User: The target is the flagellar protein FlgN from Syntrophomonas, or possibly one domain of it. Where does this 65-residue minibinder sit on it?

Target: MTREIIREIIENFKQQKQCYSRMSDLASEQLAILEKSQGQVYASEIDGLLRQRKEILDEINENNRKNKNLQQKIVKELGIEEFVLGQLEGSLESDHYQALKEQISNLSQLLEMISEKDQQSQELMQQAIKSKRQKKPRGSSQQASQAYKQSKLTRE

Starting binder: MIAIRIYFKAMKIRIQRETLKNAKKVKKLFKGDGKLVKRKKKLIRKLERDIKKDDKELKKAIKEA

Advisor: Its two helices lie along a mostly helical site, which includes a target loop from Glu82 to Val84. Nothing here is measured in a lab: both the structures and the effect of each change are computed predictions. Each trial is compared with the parent, the best design so far.

User: With Phe30Trp, does the binder become less sticky toward the target?

Advisor: Yes, it is predicted to be less sticky. Phe30, at the end of the binder's first helix, rests against target Leu85, Ile104, Ser105 and Ser108. Tryptophan may be too bulky there, though the variant has no reliable pose to confirm that. The parent stays.

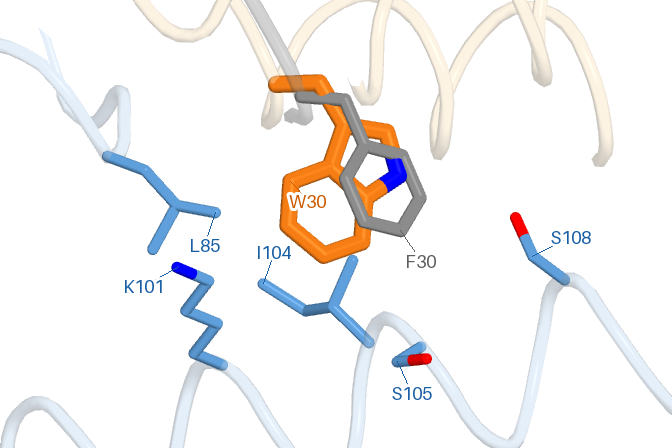
Phe30Trp is shown near target Leu85, Ile104 and Ser108, with the old side chain gray, the new one orange and target residues blue. Dashes in these pictures mark polar contacts in a single prediction; the discussion ignores those that don't recur across predictions.

User: What's Asp50His likely to do to binding?

Advisor: Likely nothing, by the prediction. Asp50, on the binder's second helix, grazes target Gln119 and Gln122. Histidine sits more fully against both, and binder Leu47 meets target Ser115, but the added contact brings no clear benefit. The change is dropped.

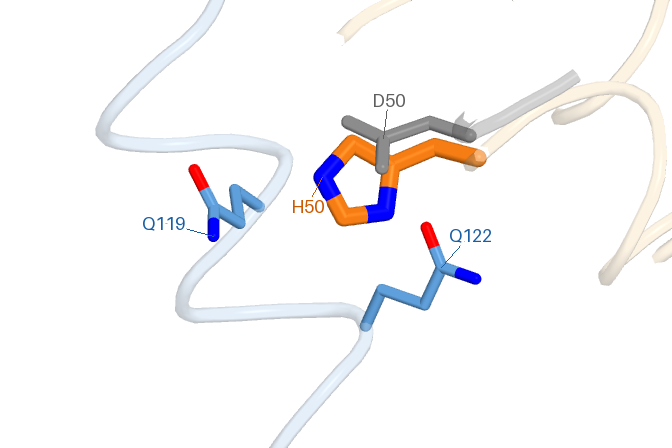
Asp50His is shown with target Gln119 and Gln122.

User: Is Glu57Gln harmful or helpful?

Advisor: Neither, as modelled. Glu57 on the binder's second helix only brushes target Gln126, so its charge may matter little. The glutamine's placement is uncertain, and glutamate stays.

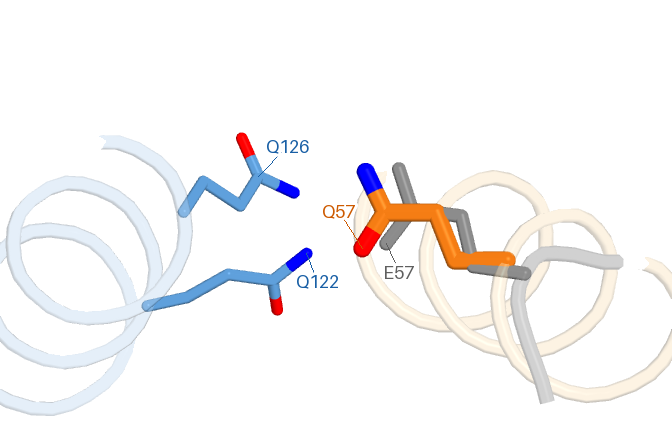
Glu57Gln is shown with target Gln122 and Gln126.

User: What verdict would you give Tyr7Leu, Phe30Trp and Glu57Gln together?

Advisor: Unfavourable; predicted binding goes down. Leucine cannot make the hydrogen bond that Tyr7, on the binder's first helix, forms with target Asp47. However, Phe30Trp hurts alone and could explain the loss. With no dependable pose, the share of Tyr7Leu is unclear. None is kept.

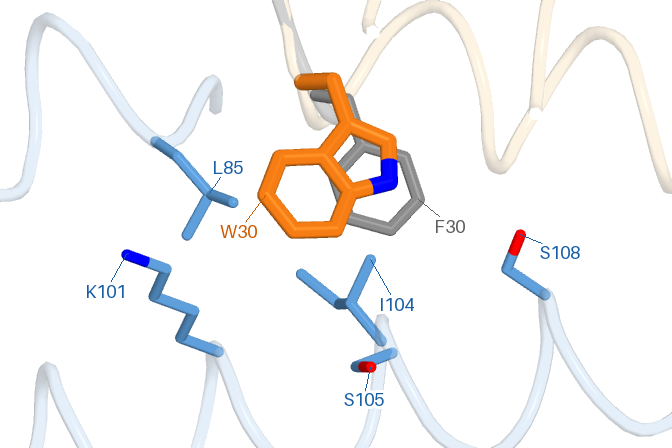
Phe30Trp is shown with target Leu85, Ile104, Ser105 and Ser108.

User: Identify the impact of Arg17Lys on binding strength.

Advisor: Computed binding strength is essentially unaffected. Arg17, on the binder's first helix, lies near the similarly charged target Arg155, while lysine has no lasting contact. Binder Arg14 also parts from target Lys54, but easing these possible repulsions earns nothing evident. The parent stays.

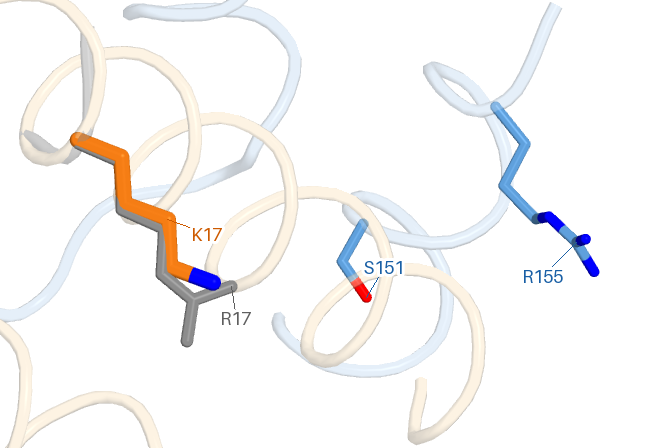
Arg17Lys is shown with target Ser151 and Arg155.

User: True or false: with Ala65Asp, the binder no longer binds as well as the parent.

Advisor: False; it is predicted to bind about as well. Neither residue holds on to the target from this position at the binder's tail, so the new charge probably has little to act on. Alanine stays.

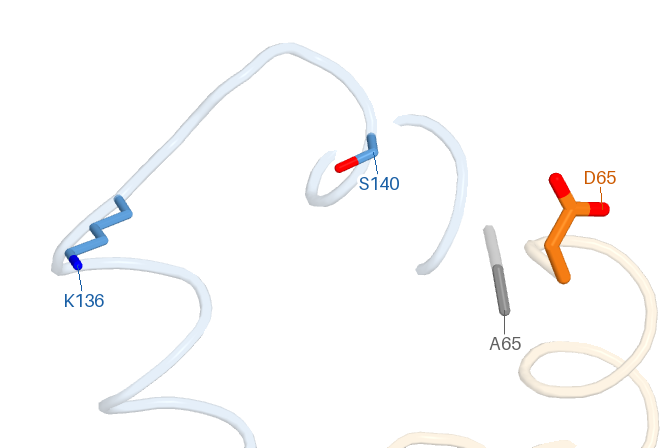
Ala65Asp is shown with target Lys136 and Ser140.

User: Does Ile2Val make the binder less sticky?

Advisor: No, it is modelled as about equally sticky. At the start of the binder's first helix, neither side chain keeps contact with the target, so trimming a carbon plausibly costs nothing. Isoleucine stays.

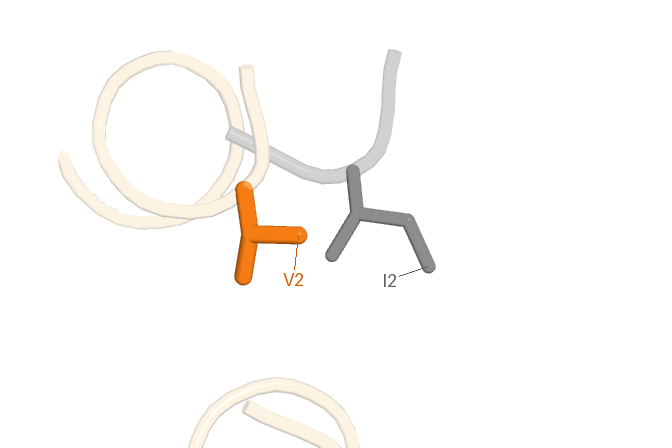
Ile2Val is shown with the old binder laid onto the new pose and no target residue close enough to draw.

User: What's Lys63Arg likely to do?

Advisor: Likely nothing to predicted binding. Lys63, late in the binder's second helix, has no stable target partner, and arginine preserves its charge. The variant's pose is uncertain, and the parent stays.

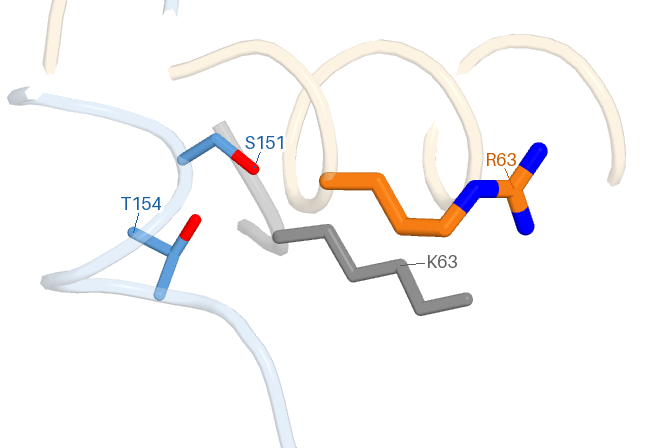
Lys63Arg is shown with target Ser151 and Thr154.

User: Is Phe8Leu harmful or helpful?

Advisor: Helpful, apparently, with a large predicted gain. On the binder's first helix, Phe8 lies against target Ile46 and Leu50, whereas leucine settles against Ala43, Ile46 and Asp47. A smaller, nonaromatic hydrophobic side chain seems to fit this patch better. Binder Arg5 also gains a hydrogen bond to the backbone of target Gly39, and binder Leu47 meets target Ser115. This becomes the parent.

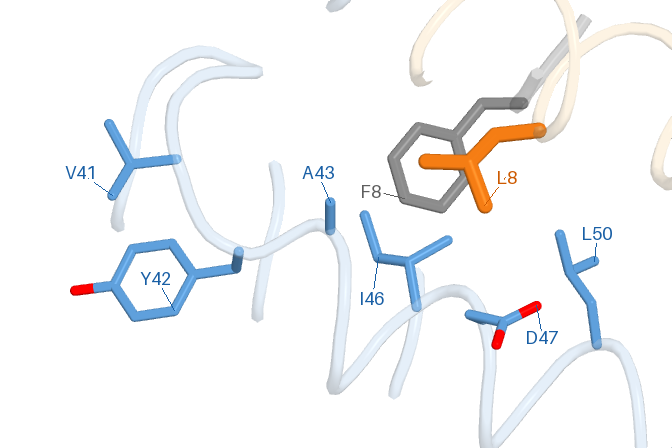
Phe8Leu is shown with target Ala43, Ile46, Asp47 and Leu50.

User: What verdict would you give Leu8Phe, Met11Gln and Asp50Ser?

Advisor: Unfavourable; modelled binding goes down. The pose shifts, with binder Phe8 against target Ile46, Leu50 and Met125. On the same helix, polar Gln11 scarcely reaches target Leu50, which Met11 leans on. Binder Ser50 trades contact with target Gln119 for hydrogen bonding to Gln122, while hydrogen bonds elsewhere disappear. Given the previous trial, phenylalanine is a likely cause, though the others may contribute. The parent stays.

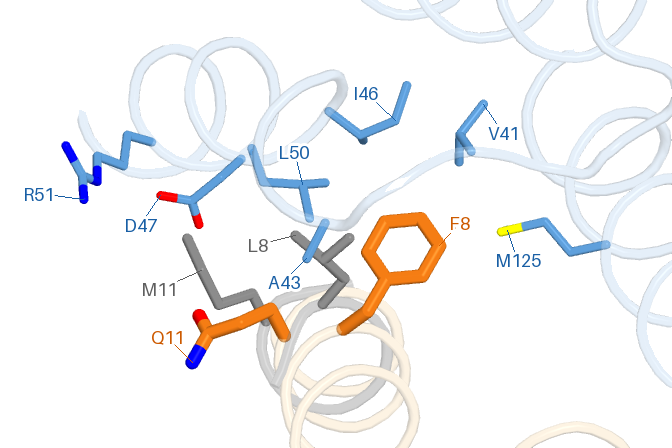
Leu8Phe and Met11Gln are shown with target Ile46, Asp47, Leu50 and Met125.

User: Identify the impact of Asn22Leu, Lys40Arg and Asp54Ser.

Advisor: Predicted binding strength decreases sharply. In the parent, Asn22 on the first helix hydrogen-bonds to target Tyr20 and Asn64, which leucine's side chain cannot do. On the binder's second helix, Lys40 bonds to target Ser108 and Glu112, and Asp54 to target Gln122. Disturbing these polar links together may be the problem, but there is no trustworthy pose and no single change can be blamed. All are dropped.

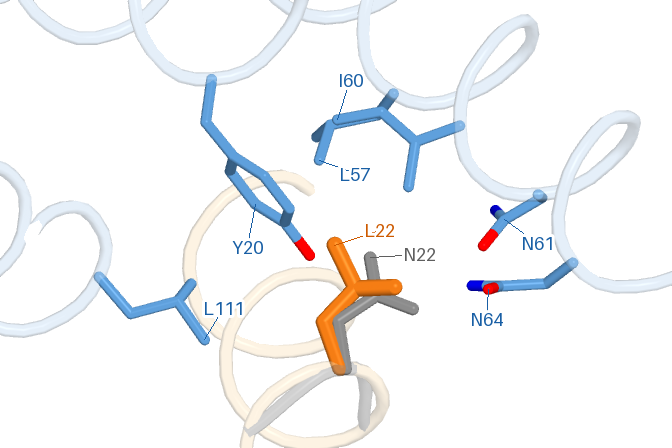
Asn22Leu is shown with target Tyr20, Asn61 and Asn64.

User: True or false: with Lys12Thr, the binder no longer binds as well as the parent.

Advisor: False; it is predicted to bind far better. Lys12, on the parent's first helix, rests on target Ser121. Threonine hydrogen-bonds to target Gln30 and nestles against Gln122 and Met125, suggesting that a short side chain with both a hydroxyl and a methyl suits this partly polar spot.

Binder Lys9 also gains hydrogen bonding to target Gln122 as binder Asp54 loses it, and binder Gln16 meets target Asp118. The gain comes even though binder Met11 and Ile15 leave target Leu50. This becomes the parent.

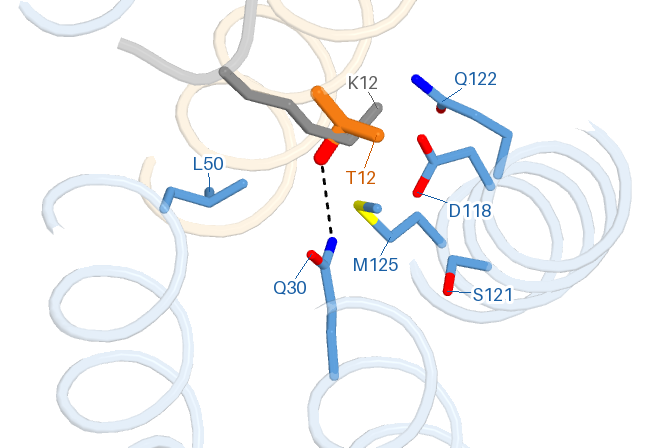
Lys12Thr is shown with target Gln30, Ser121, Gln122 and Met125.

User: With Arg5Ile, Lys9Met and Lys40Ile, does the binder become less sticky?

Advisor: No, it is predicted to become stickier. On the binder's first helix, position 5 moves from target Ala128 and Ile129 to Met125, Ile129 and Lys132. Binder Met9 keeps the backbone hydrogen bond to target Gln122, loses the side-chain one, and also covers Met125 and Ile129. Binder Ile40 gives up lysine's hydrogen bond to target Ser108 and salt bridge to Glu112.

Replacing charges with nonpolar groups over a hydrophobic patch may outweigh those losses, but no change is tested alone. All three enter the new parent.

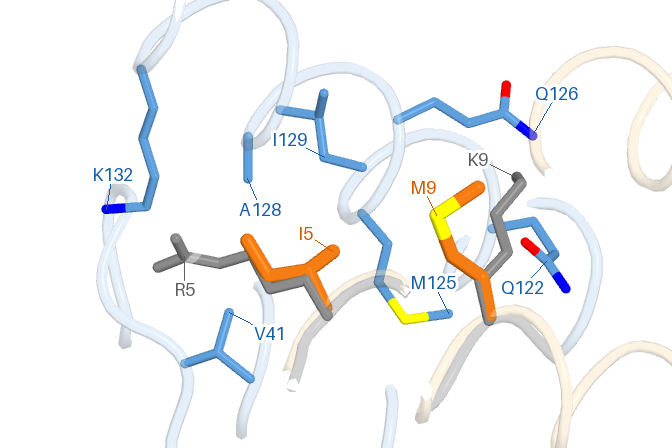
Arg5Ile and Lys9Met are shown with target Gln122, Met125, Ile129 and Lys132.

User: What are Met9Tyr, Lys25Thr and Ala61Gln likely to do?

Advisor: Likely nothing overall, as computed. Binder Tyr9 retains the backbone bond to target Gln122 and contact with Met125, but leaves Ile129. Gln61, on the binder's second helix, reaches that isoleucine and hydrogen-bonds to target Arg133, as alanine's backbone does. Thr25, on the binder's first helix, loses only glancing contact with target Asn61 and Asn64. Gains and losses may cancel, and the parent stays.

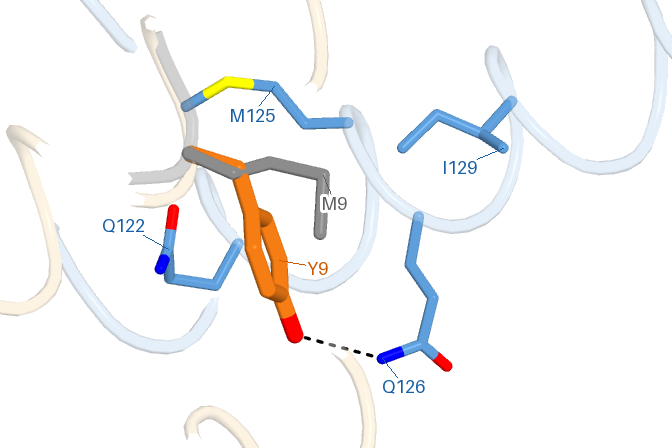
Met9Tyr is shown with target Gln122, Met125 and Ile129.

User: Is the combination of Met9Gln, Thr12Gln and Asp33Tyr harmful or helpful?

Advisor: Harmful, according to the prediction. The binder adopts a different pose: its positions 9 and 12 leave the area around target Met125, with Gln9 skimming target Asn64 and Gln12 meeting target Tyr20, Ile60, Asn61 and Asn64. In the binder's loop, Tyr33 loses aspartate's salt bridge to target Lys101. Long polar glutamines may suit the original patch poorly, though the effects cannot be separated. None is kept.

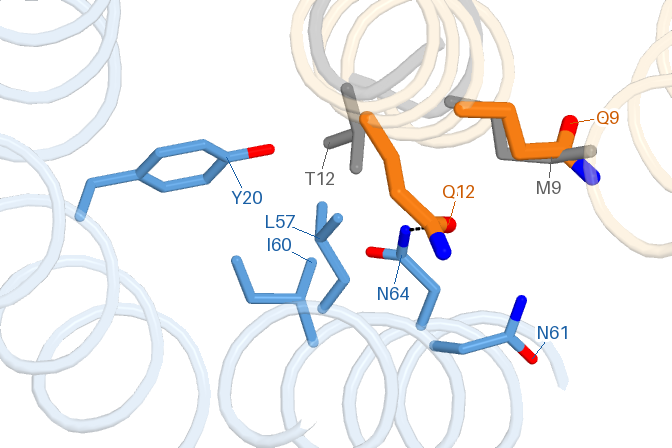
Thr12Gln and Met9Gln are shown near target Tyr20, Ile60, Asn61 and Asn64, with the old binder laid onto the new pose.

User: What verdict would you give Phe30Leu?

Advisor: Neutral; predicted binding is flat. Of phenylalanine's target partners, leucine keeps only Ile104. New contacts may compensate: binder Lys31 forms a backbone hydrogen bond with target Leu85, and binder Leu36 and Arg39 meet target Ser105 and Glu112, respectively. This position seems to tolerate shrinking better than growing. Phenylalanine stays.

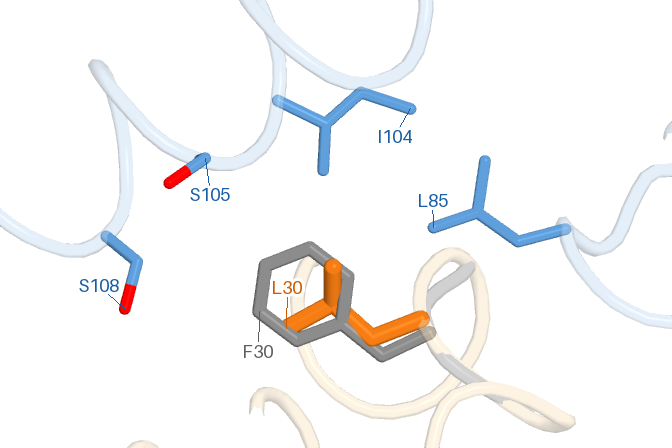
Phe30Leu is shown with target Leu85, Ile104, Ser105 and Ser108.

User: Identify the impact of Ile2Ala, Leu8Val and Lys46Arg.

Advisor: Expected binding strength is about the same. Binder Ile2 now lies against target Lys132 and Arg133, contact that alanine mostly loses. Arg46, on the binder's second helix, loses lysine's bonds to target Ser115 and Glu116. Binder Val8 meets target Ile46, Leu50 and Met125, as phenylalanine can, so its partners alone do not explain the tolerance. Its smaller size may help, as may binder Met11 returning to target Leu50. The parent stays.

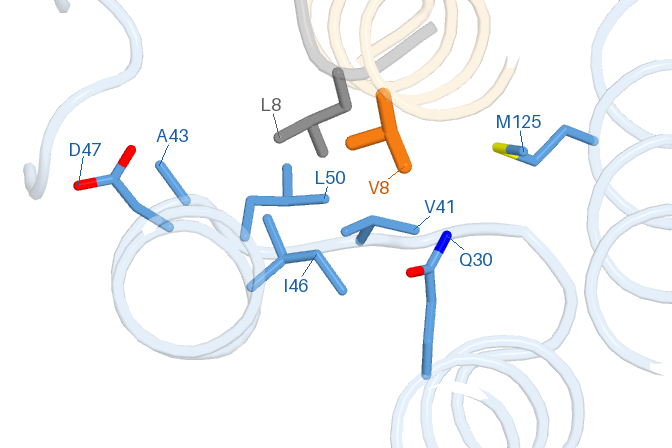
Leu8Val is shown with target Ile46, Asp47, Leu50 and Met125.

User: Which design comes out best, and what does this target want from a binder?

Advisor: The best carries Phe8Leu, Lys12Thr, Arg5Ile, Lys9Met and Lys40Ile. It has a confidently modelled interface and is predicted to bind far better than the start.

Its sequence is: MIAIIIYLMAMTIRIQRETLKNAKKVKKLFKGDGKLVKRIKKLIRKLERDIKKDDKELKKAIKEA

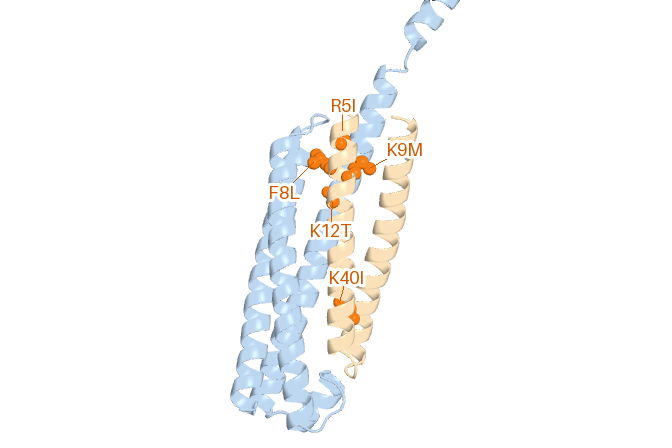
The whole final complex is shown with the target pale blue, the binder pale orange and side chains that differ from the start as orange spheres.

The predictions most clearly favour compact side chains on the binder's first helix: leucine at 8 against target Ala43, Ile46 and Asp47, and threonine at 12 bonding to target Gln30. As part of a combined change, they also favour hydrophobic residues at binder positions 5 and 9, over target Met125 and Ile129.

Further along, binder Leu29 and Phe30 cover the hydrophobic patch around target Ile104, with leucine also acceptable at 30. Binder Tyr7, Asn22, Asp33 and Asp54 supply polar links that seem worth keeping, although each is replaced only alongside other changes.

The predictions argue against phenylalanine at binder position 8, lysine at 12 and tryptophan at 30, and less certainly against glutamines at 9 and 12. Swaps at binder positions with little contact, such as 57, 63 and 65, make no clear difference. Matching size and polarity to each patch appears to matter more than simply adding contacts.